Editing a minibinder against an ArsR/SmtB family transcription factor

A lone tryptophan marks one end of the site on our target, an ArsR/SmtB family transcription factor from Vitreoscilla. From its broad ring, the site runs along a helix to a patch of leucines and tyrosines. Every structure and binding effect described here is inferred by computation rather than observed.

The target sequence: MNSNQLMWQQSENVAQIYKLLSNPHRLMILCVLLEHQELCVGQLNRYIDLNASPLSQHLKILRDEGLVSPRKQGQTVFYHVSDPMISQLITFSKQLYCTDATV

The starting design, a 93-residue minibinder: SIEVMAIAFALEGLVFSLAMYARLGKLEIEAGEGEEEVKEELEKIRRVFRKLFEELLKEAEENIKNAKDLSEEEKERFRAELEELKKKFEELN

This is the structural model for those sequences.
Amino acid sequence: MNSNQLMWQQSENVAQIYKLLSNPHRLMILCVLLEHQELCVGQLNRYIDLNASPLSQHLKILRDEGLVSPRKQGQTVFYHVSDPMISQLITFSKQLYCTDATV
Amino acid sequence: SIEVMAIAFALEGLVFSLAMYARLGKLEIEAGEGEEEVKEELEKIRRVFRKLFEELLKEAEENIKNAKDLSEEEKERFRAELEELKKKFEELN
């Protein structure tokens, strides 16, 4: 793969990240995980108004794209944000579009 | 708000995908005759950005429609931005 092909692949990856973040439920999952460091599906469901199946589907998408990673503890799976770029993007976007008082 | 952040990410993705789509179109034209392998590769990549743009546009429209924290005036401003991007995209096809 030459340098032009690599540049276009990296550009595709950037556009895909914007697509992943453009869903309000996935965005909320990431925000909550960043605030609490890691949570299981049951704990996430306290913050996310979704049934367990759609919530698990969003987590699978985020995991498959490398934005979150699972950690097993007994029979429970905990998720954490594992992409440092996502942490920076979300923190910056919160400063632009959210105020602390209005969340 | 989360809803505004999601719309902002969709708009940024649309702007980025549109820019890549336009640049690839220009490069495909500049490749000229006798460079058919280069043109085919550029068109392949261009189709990826077209798909991403179309998906982001659909998500942005749905996000604006469903946003509970936005006034109708704010929603209309976002819709105007989407319509401008959609027109630019159509001009490149």

Two binder helices lie against the site. Each variant is made from the incumbent, the best design so far, and compared with it. Edits are always in the binder, and the residues they touch are the target's.

The first variant pairs E12I and R23H in helix 1, where binder E12 rests on target Y18 and R23 on the tryptophan, W8. According to the prediction, the pair makes the binder worse at holding the target. Both new residues keep those partners, and binder L27 also reaches W8, so the contacts leave the decline unexplained.

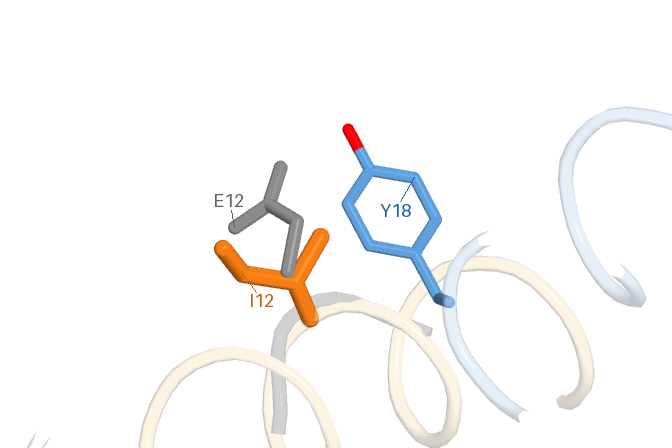
E12I beside target Y18, with the old side chain gray, the new one orange and the target blue. These views use one predicted model apiece and draw its polar contacts as dashes; the discussion ignores those that don't recur across predictions.

A8G removes a helix 1 methyl group that touches target Y97. If tested, it should come out about level with the incumbent. Glycine hardly reaches Y97, while binder L27 meets target W8. The methyl seems dispensable, but the starting design stays.

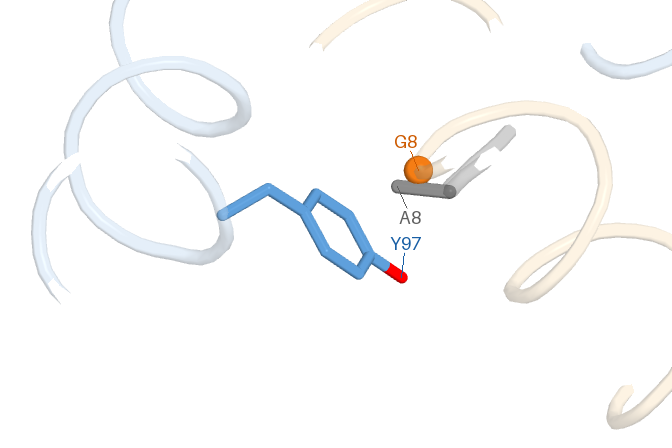
A8G beside target Y97.

F49V shrinks a helix 2 residue that lies against target S11 and E12. Our model suggests that it greatly hinders recognition of the target. Valine finds no stable partner, and contacts gained elsewhere, including binder L52 with target A15, do not compensate. It is probably too short to span the gap that the ring fills.

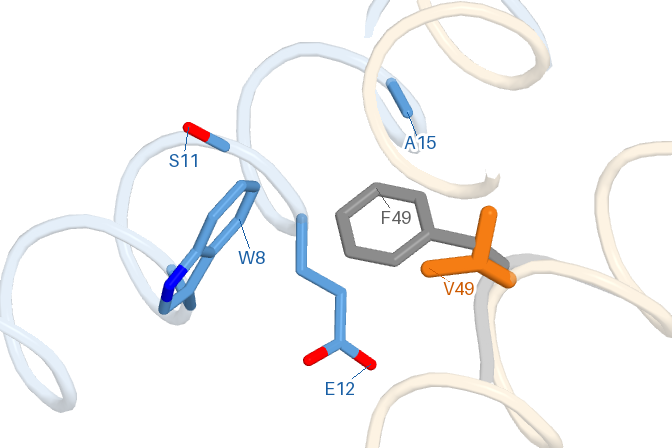
F49V with target W8, S11, E12 and A15.

I45K puts lysine in place of a helix 2 isoleucine that touches target W8. The variant's predicted affinity is higher than the incumbent's, and I45K is carried forward. K45 still leans on W8. Lysine's hydrocarbon stem can cover a ring, and its positive tip may suit nearby target E12, although no salt bridge appears here.

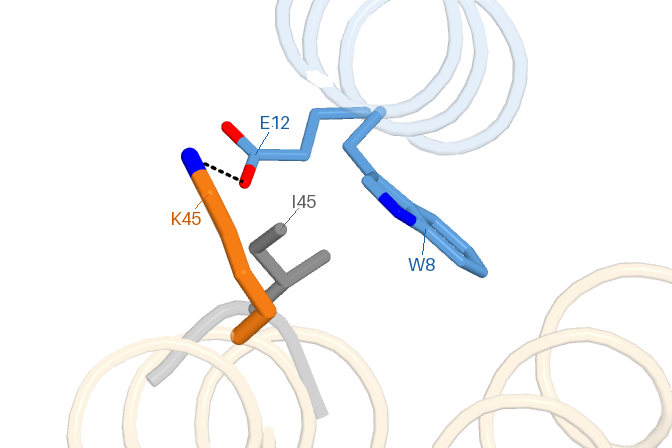
I45K with target W8 and E12.

Next come L24Y, at a helix 1 contact with target W8, and E59L, at a helix 2 residue that grazes target S22 and N23. The prediction is that they leave the binder worse at holding the target. Y24 stays on W8, L59 only brushes K19 and S22, and the backbone of binder A10 gains a hydrogen bond to S22. Either the added bulk or the lost polar group could be responsible.

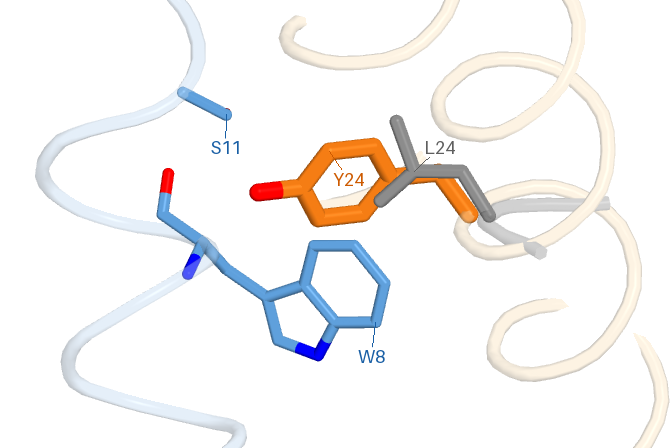
L24Y with target W8 and S11.

M20Y replaces a flexible helix 1 side chain lying against target W8 and S11. In a test, it is expected to fall behind the incumbent. Tyrosine keeps both partners and adds a hydrogen bond to S11. A rigid ring may fit this spot poorly enough to outweigh the new bond.

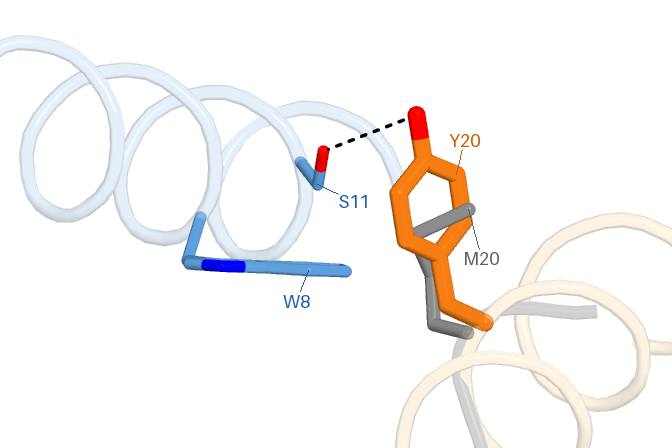
M20Y with target W8 and S11.

F9W enlarges the helix 1 ring nestled among target Y18, L21, L27, L89 and S93. Our model suggests that this hinders recognition. Tryptophan retains those neighbors, reaches S22 and hydrogen bonds to S93. The largely hydrophobic pocket may already be well filled by phenylalanine, so touching more need not mean fitting better.

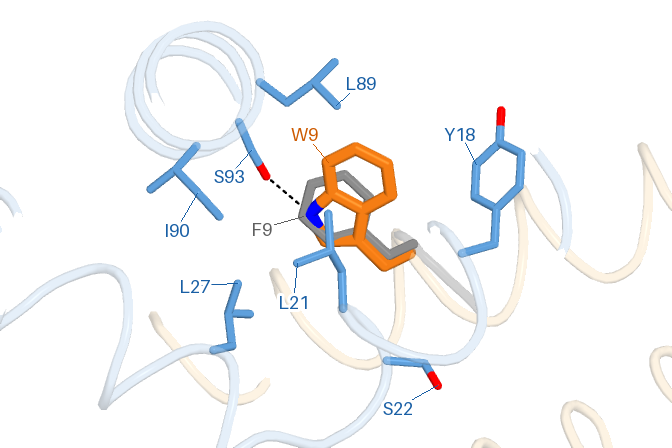
F9W among target Y18, L21, L27, L89 and S93.

Another variant combines A6W, at a helix 1 contact with target P24, and F49V, at the ring now touching target W8, S11 and E12. Its computed affinity is far lower than the incumbent's. W6 spreads over target S22, P24, L27 and M28, while V49 again has no lasting contact. Since F49V alone causes a large drop, we learn little about A6W.

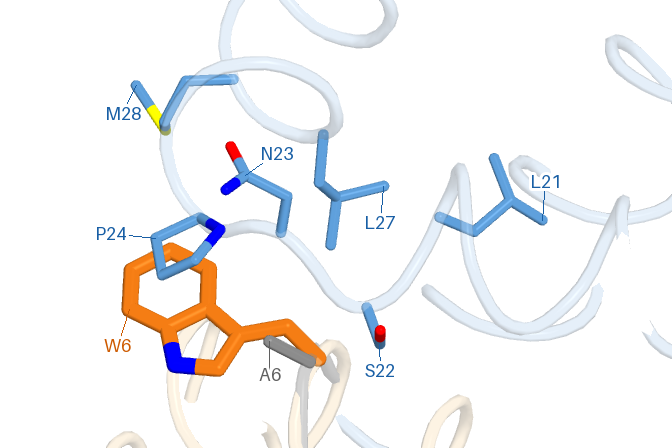
A6W with target S22, P24, L27 and M28.

V4A trims a helix 1 contact with target Y97, while M20Q puts an amide where methionine meets W8 and S11. According to the prediction, these edits make the binder better at holding the target, and both are kept. Each position retains its partners; binder R23 gains target M7, and binder I2 loses target L27. Glutamine may suit the partly polar surface while remaining flexible, but neither edit can be credited alone.

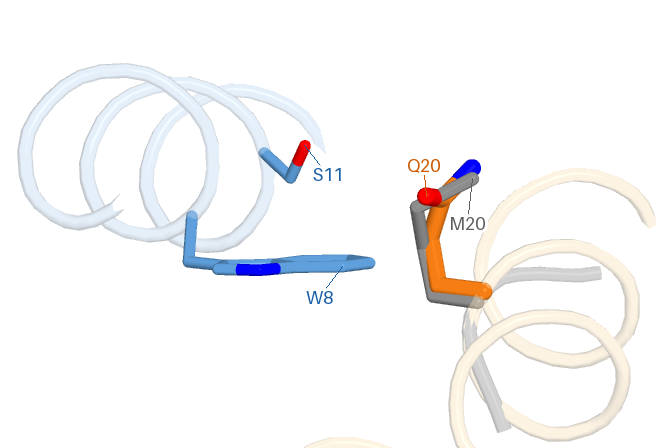
M20Q with target W8 and S11.

F9Y adds a hydroxyl to the ring in the leucine-lined pocket, and L24Y again alters a contact with target W8. If tested, the pair should come out behind the incumbent. Both tyrosines keep the old partners, Y9 hydrogen bonds to S93, and binder K45 forms a salt bridge with target E12. However, binder Q20 and F49 lose W8, so disturbed packing around the tryptophan may outweigh the polar gains.

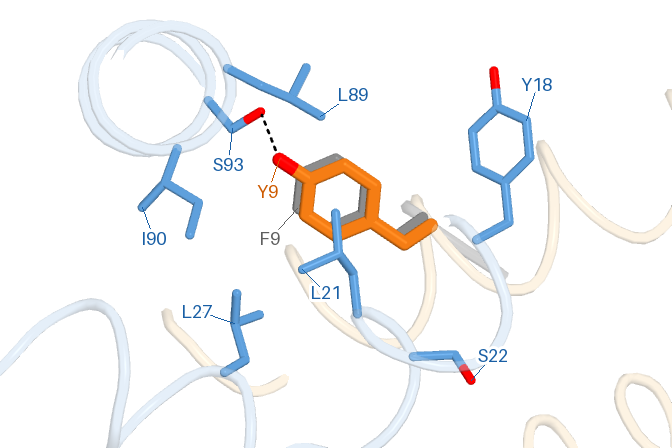
F9Y among target Y18, L21, L27, L89 and S93.

S17T adds a methyl group to a helix 1 residue that scarcely reaches target A15. Our model suggests that recognition is essentially unaffected, and the incumbent stays. Threonine is just as peripheral, which may explain the tie. Elsewhere, binder I2 regains target L27, and binder S1 loses its backbone hydrogen bond with target Y97.

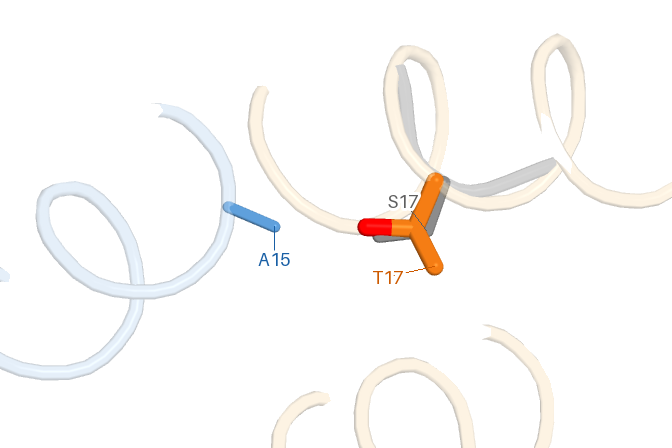
S17T beside target A15.

In helix 1, F16S changes the ring covering target S11, V14 and A15, and R23W changes the arginine touching M7 and W8. The variant's modelled affinity is lower than the incumbent's. Serine only skims the old patch, W23 touches just W8, and binder F49 loses W8. Uncovering the nonpolar V14 and A15 is a plausible cost, though R23W may contribute.

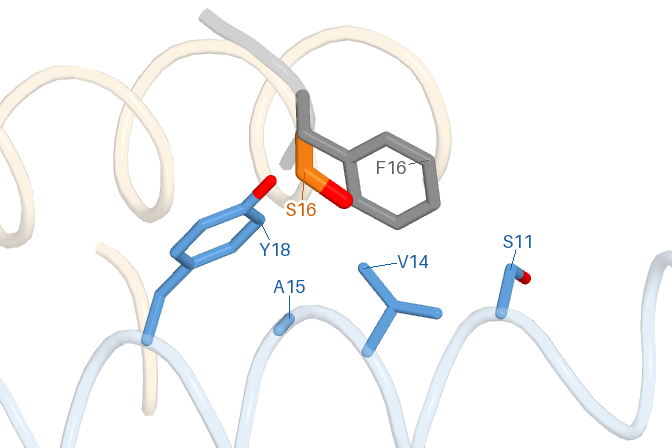
F16S with target S11, V14, A15 and Y18.

A4L enlarges a residue resting on target Y97, and E55L replaces the helix 2 glutamate that forms a salt bridge with target K19. The binder is predicted to hold the target less well. Both leucines keep their partners, but the salt bridge disappears, as do the contacts of binder A6 with S22 and binder R23 with M7. Leucine cannot answer lysine's charge, which is probably part of the cost.

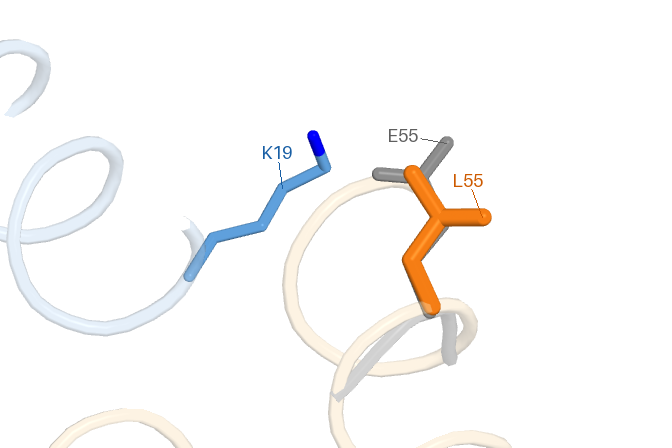
E55L beside target K19.

A10Q lengthens a helix 1 residue that grazes target S22. It comes with N63I in helix 2, where asparagine touches target P24 and hydrogen bonds to the S22 backbone. If tested, this variant should finish far behind the incumbent. The model cannot place the binder reliably, so there are no new contacts to read. Crowding near S22 is one possible cause.

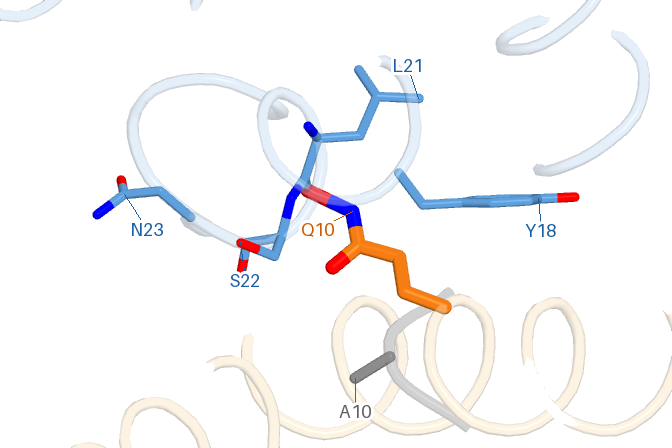
A10Q with target Y18, L21, S22 and N23.

A6I, F9R and N63M arrive together. Binder A6 and N63 both meet target S22 and P24, and F9 occupies the pocket. Our model suggests that the combination severely hinders recognition. No dependable binding arrangement emerges. Burying arginine's charge among leucines is a likely liability, although the other edits may add to it.

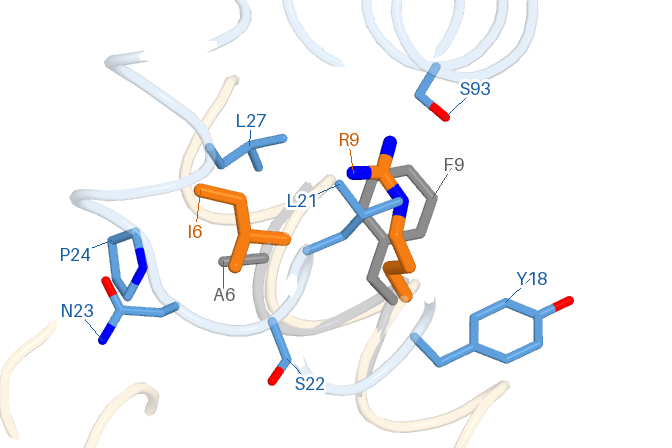
F9R and A6I laid onto the earlier design's pose, with target Y18, L21, S22, P24, L27 and S93.

The next variant joins A8G, at the methyl touching target Y97, with E55D, at the salt bridge to K19, and N63T, at the contact with S22 and P24. Its predicted affinity is higher than the incumbent's, and all three edits are carried forward. G8 hardly touches Y97, D55 preserves the salt bridge, and T63 keeps P24 without the hydrogen bond to S22. Binder E59 gains a hydrogen bond to target N23, binder L52 meets target A15, and binder I2 trades target P24 for L27. Shorter side chains may let the helices settle more comfortably. A8G is about neutral alone in the starting design, which hints at the other edits or the combination.

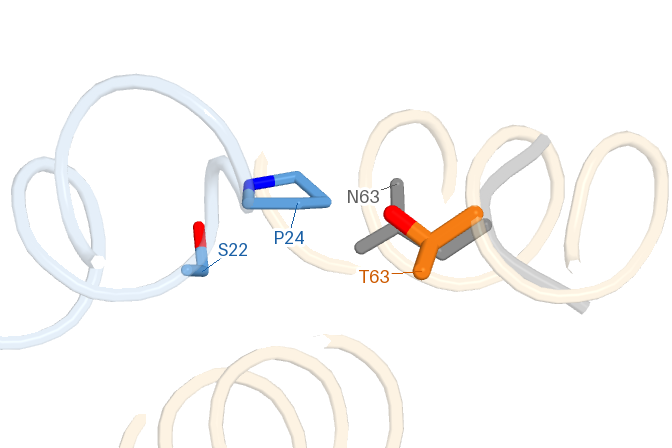
N63T with target S22 and P24.

A6L enlarges the alanine against target S22 and P24, while L52E puts a charge at the helix 2 contact with target A15. According to the prediction, they make the binder far worse at holding the target. Its placement becomes uncertain. Leucine may crowd P24, or glutamate may be poorly accommodated against a nonpolar methyl group.

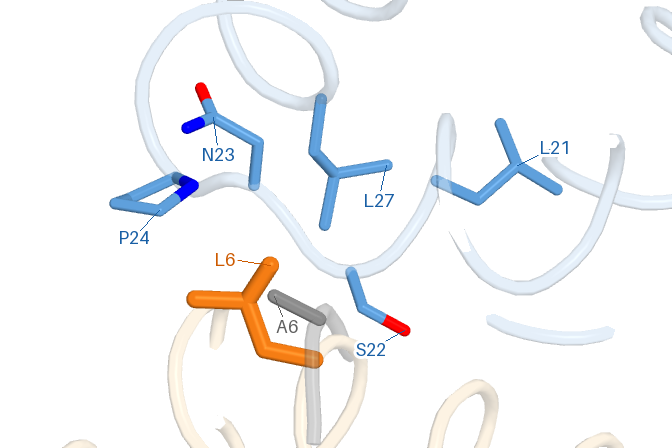
A6L with target L21, S22, N23, P24 and L27.

M5F replaces the helix 1 methionine lying among target L27, S93, K94, Y97 and C98. With it come F9Y in the pocket and E59K, at the glutamate that touches S22 and hydrogen bonds to N23. In a test, the variant is expected to trail the incumbent by a wide margin. F5 loses K94, Y9 hydrogen bonds to S93, K59 loses N23 and only brushes S22, and binder A4 leaves Y97. The damage may be shared among several weakened contacts.

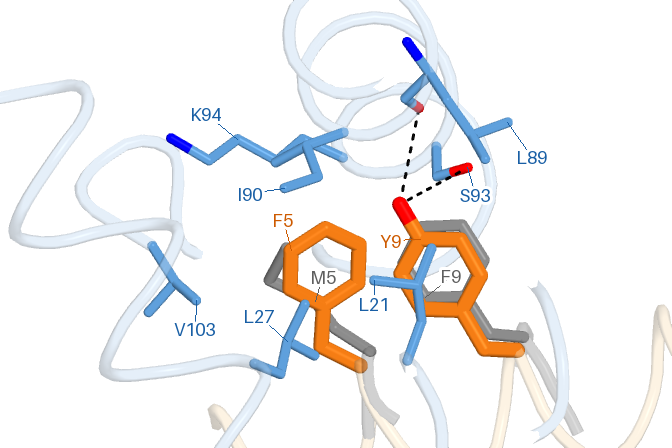
F9Y and M5F with target L21, L27, L89, S93 and K94.

S1F changes the binder's first residue, in a loop that skims target Y97 and C98. It is combined with F49R, at the ring against target W8, S11 and E12, and E59V, at the contact with S22 and N23. Our model suggests that these edits greatly hinder recognition. No trustworthy complex is found. Losing F49 is a reasonable suspect given F49V, but this variant does not isolate it.

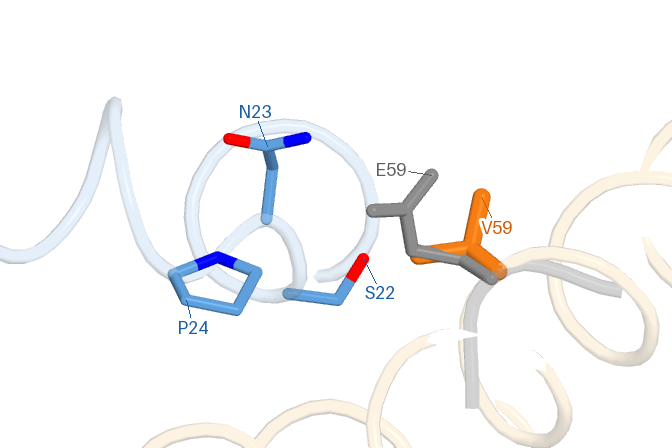
E59V laid onto the earlier design's pose, with target S22, N23 and P24.

The best design overall carries V4A, A8G, M20Q, I45K, E55D and N63T. It is predicted to be far better than the start, and its interface is modelled with confidence.

Its sequence: SIEAMAIGFALEGLVFSLAQYARLGKLEIEAGEGEEEVKEELEKKRRVFRKLFEDLLKEAEETIKNAKDLSEEEKERFRAELEELKKKFEELN

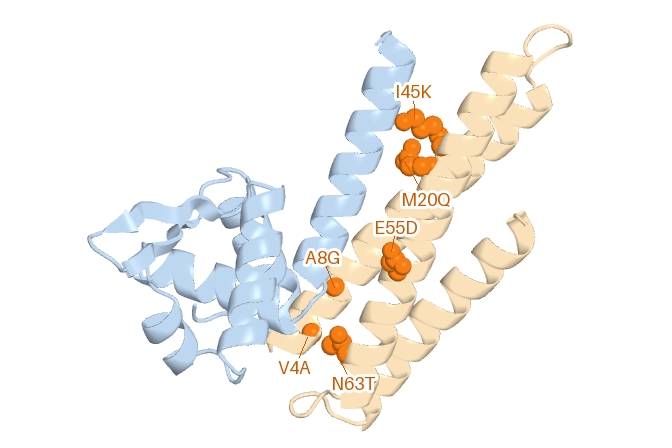
The final complex, with the target pale blue, the binder pale orange and side chains that differ from the start as orange spheres.

Against this target, the predictions favor an interface built on phenylalanines: binder F9 in the pocket of target Y18, L21, L27, L89 and S93, F49 against target W8, S11 and E12, and probably F16 over V14 and A15. The evidence is cleanest at positions 9 and 49, where a larger ring and a shorter side chain, respectively, each fare worse alone. Binder M5 extends this packing toward target Y97 and C98.

Around that core, the predictions favor flexible side chains with polar tips near target W8, as in binder K45, Q20 and R23, alongside L24. They also favor an acid at position 55 for target K19, glutamate at 59 for target N23, and compact residues at 4, 6, 10 and 63, although most of these preferences rest on combined edits. They argue against tyrosine at 20 and, less directly, against charges at 9, 49 or 52 and extra bulk near target S22 and P24. They give no reason to enlarge a ring for the sake of a hydrogen bond to target S93, since every variant that gains one falls behind.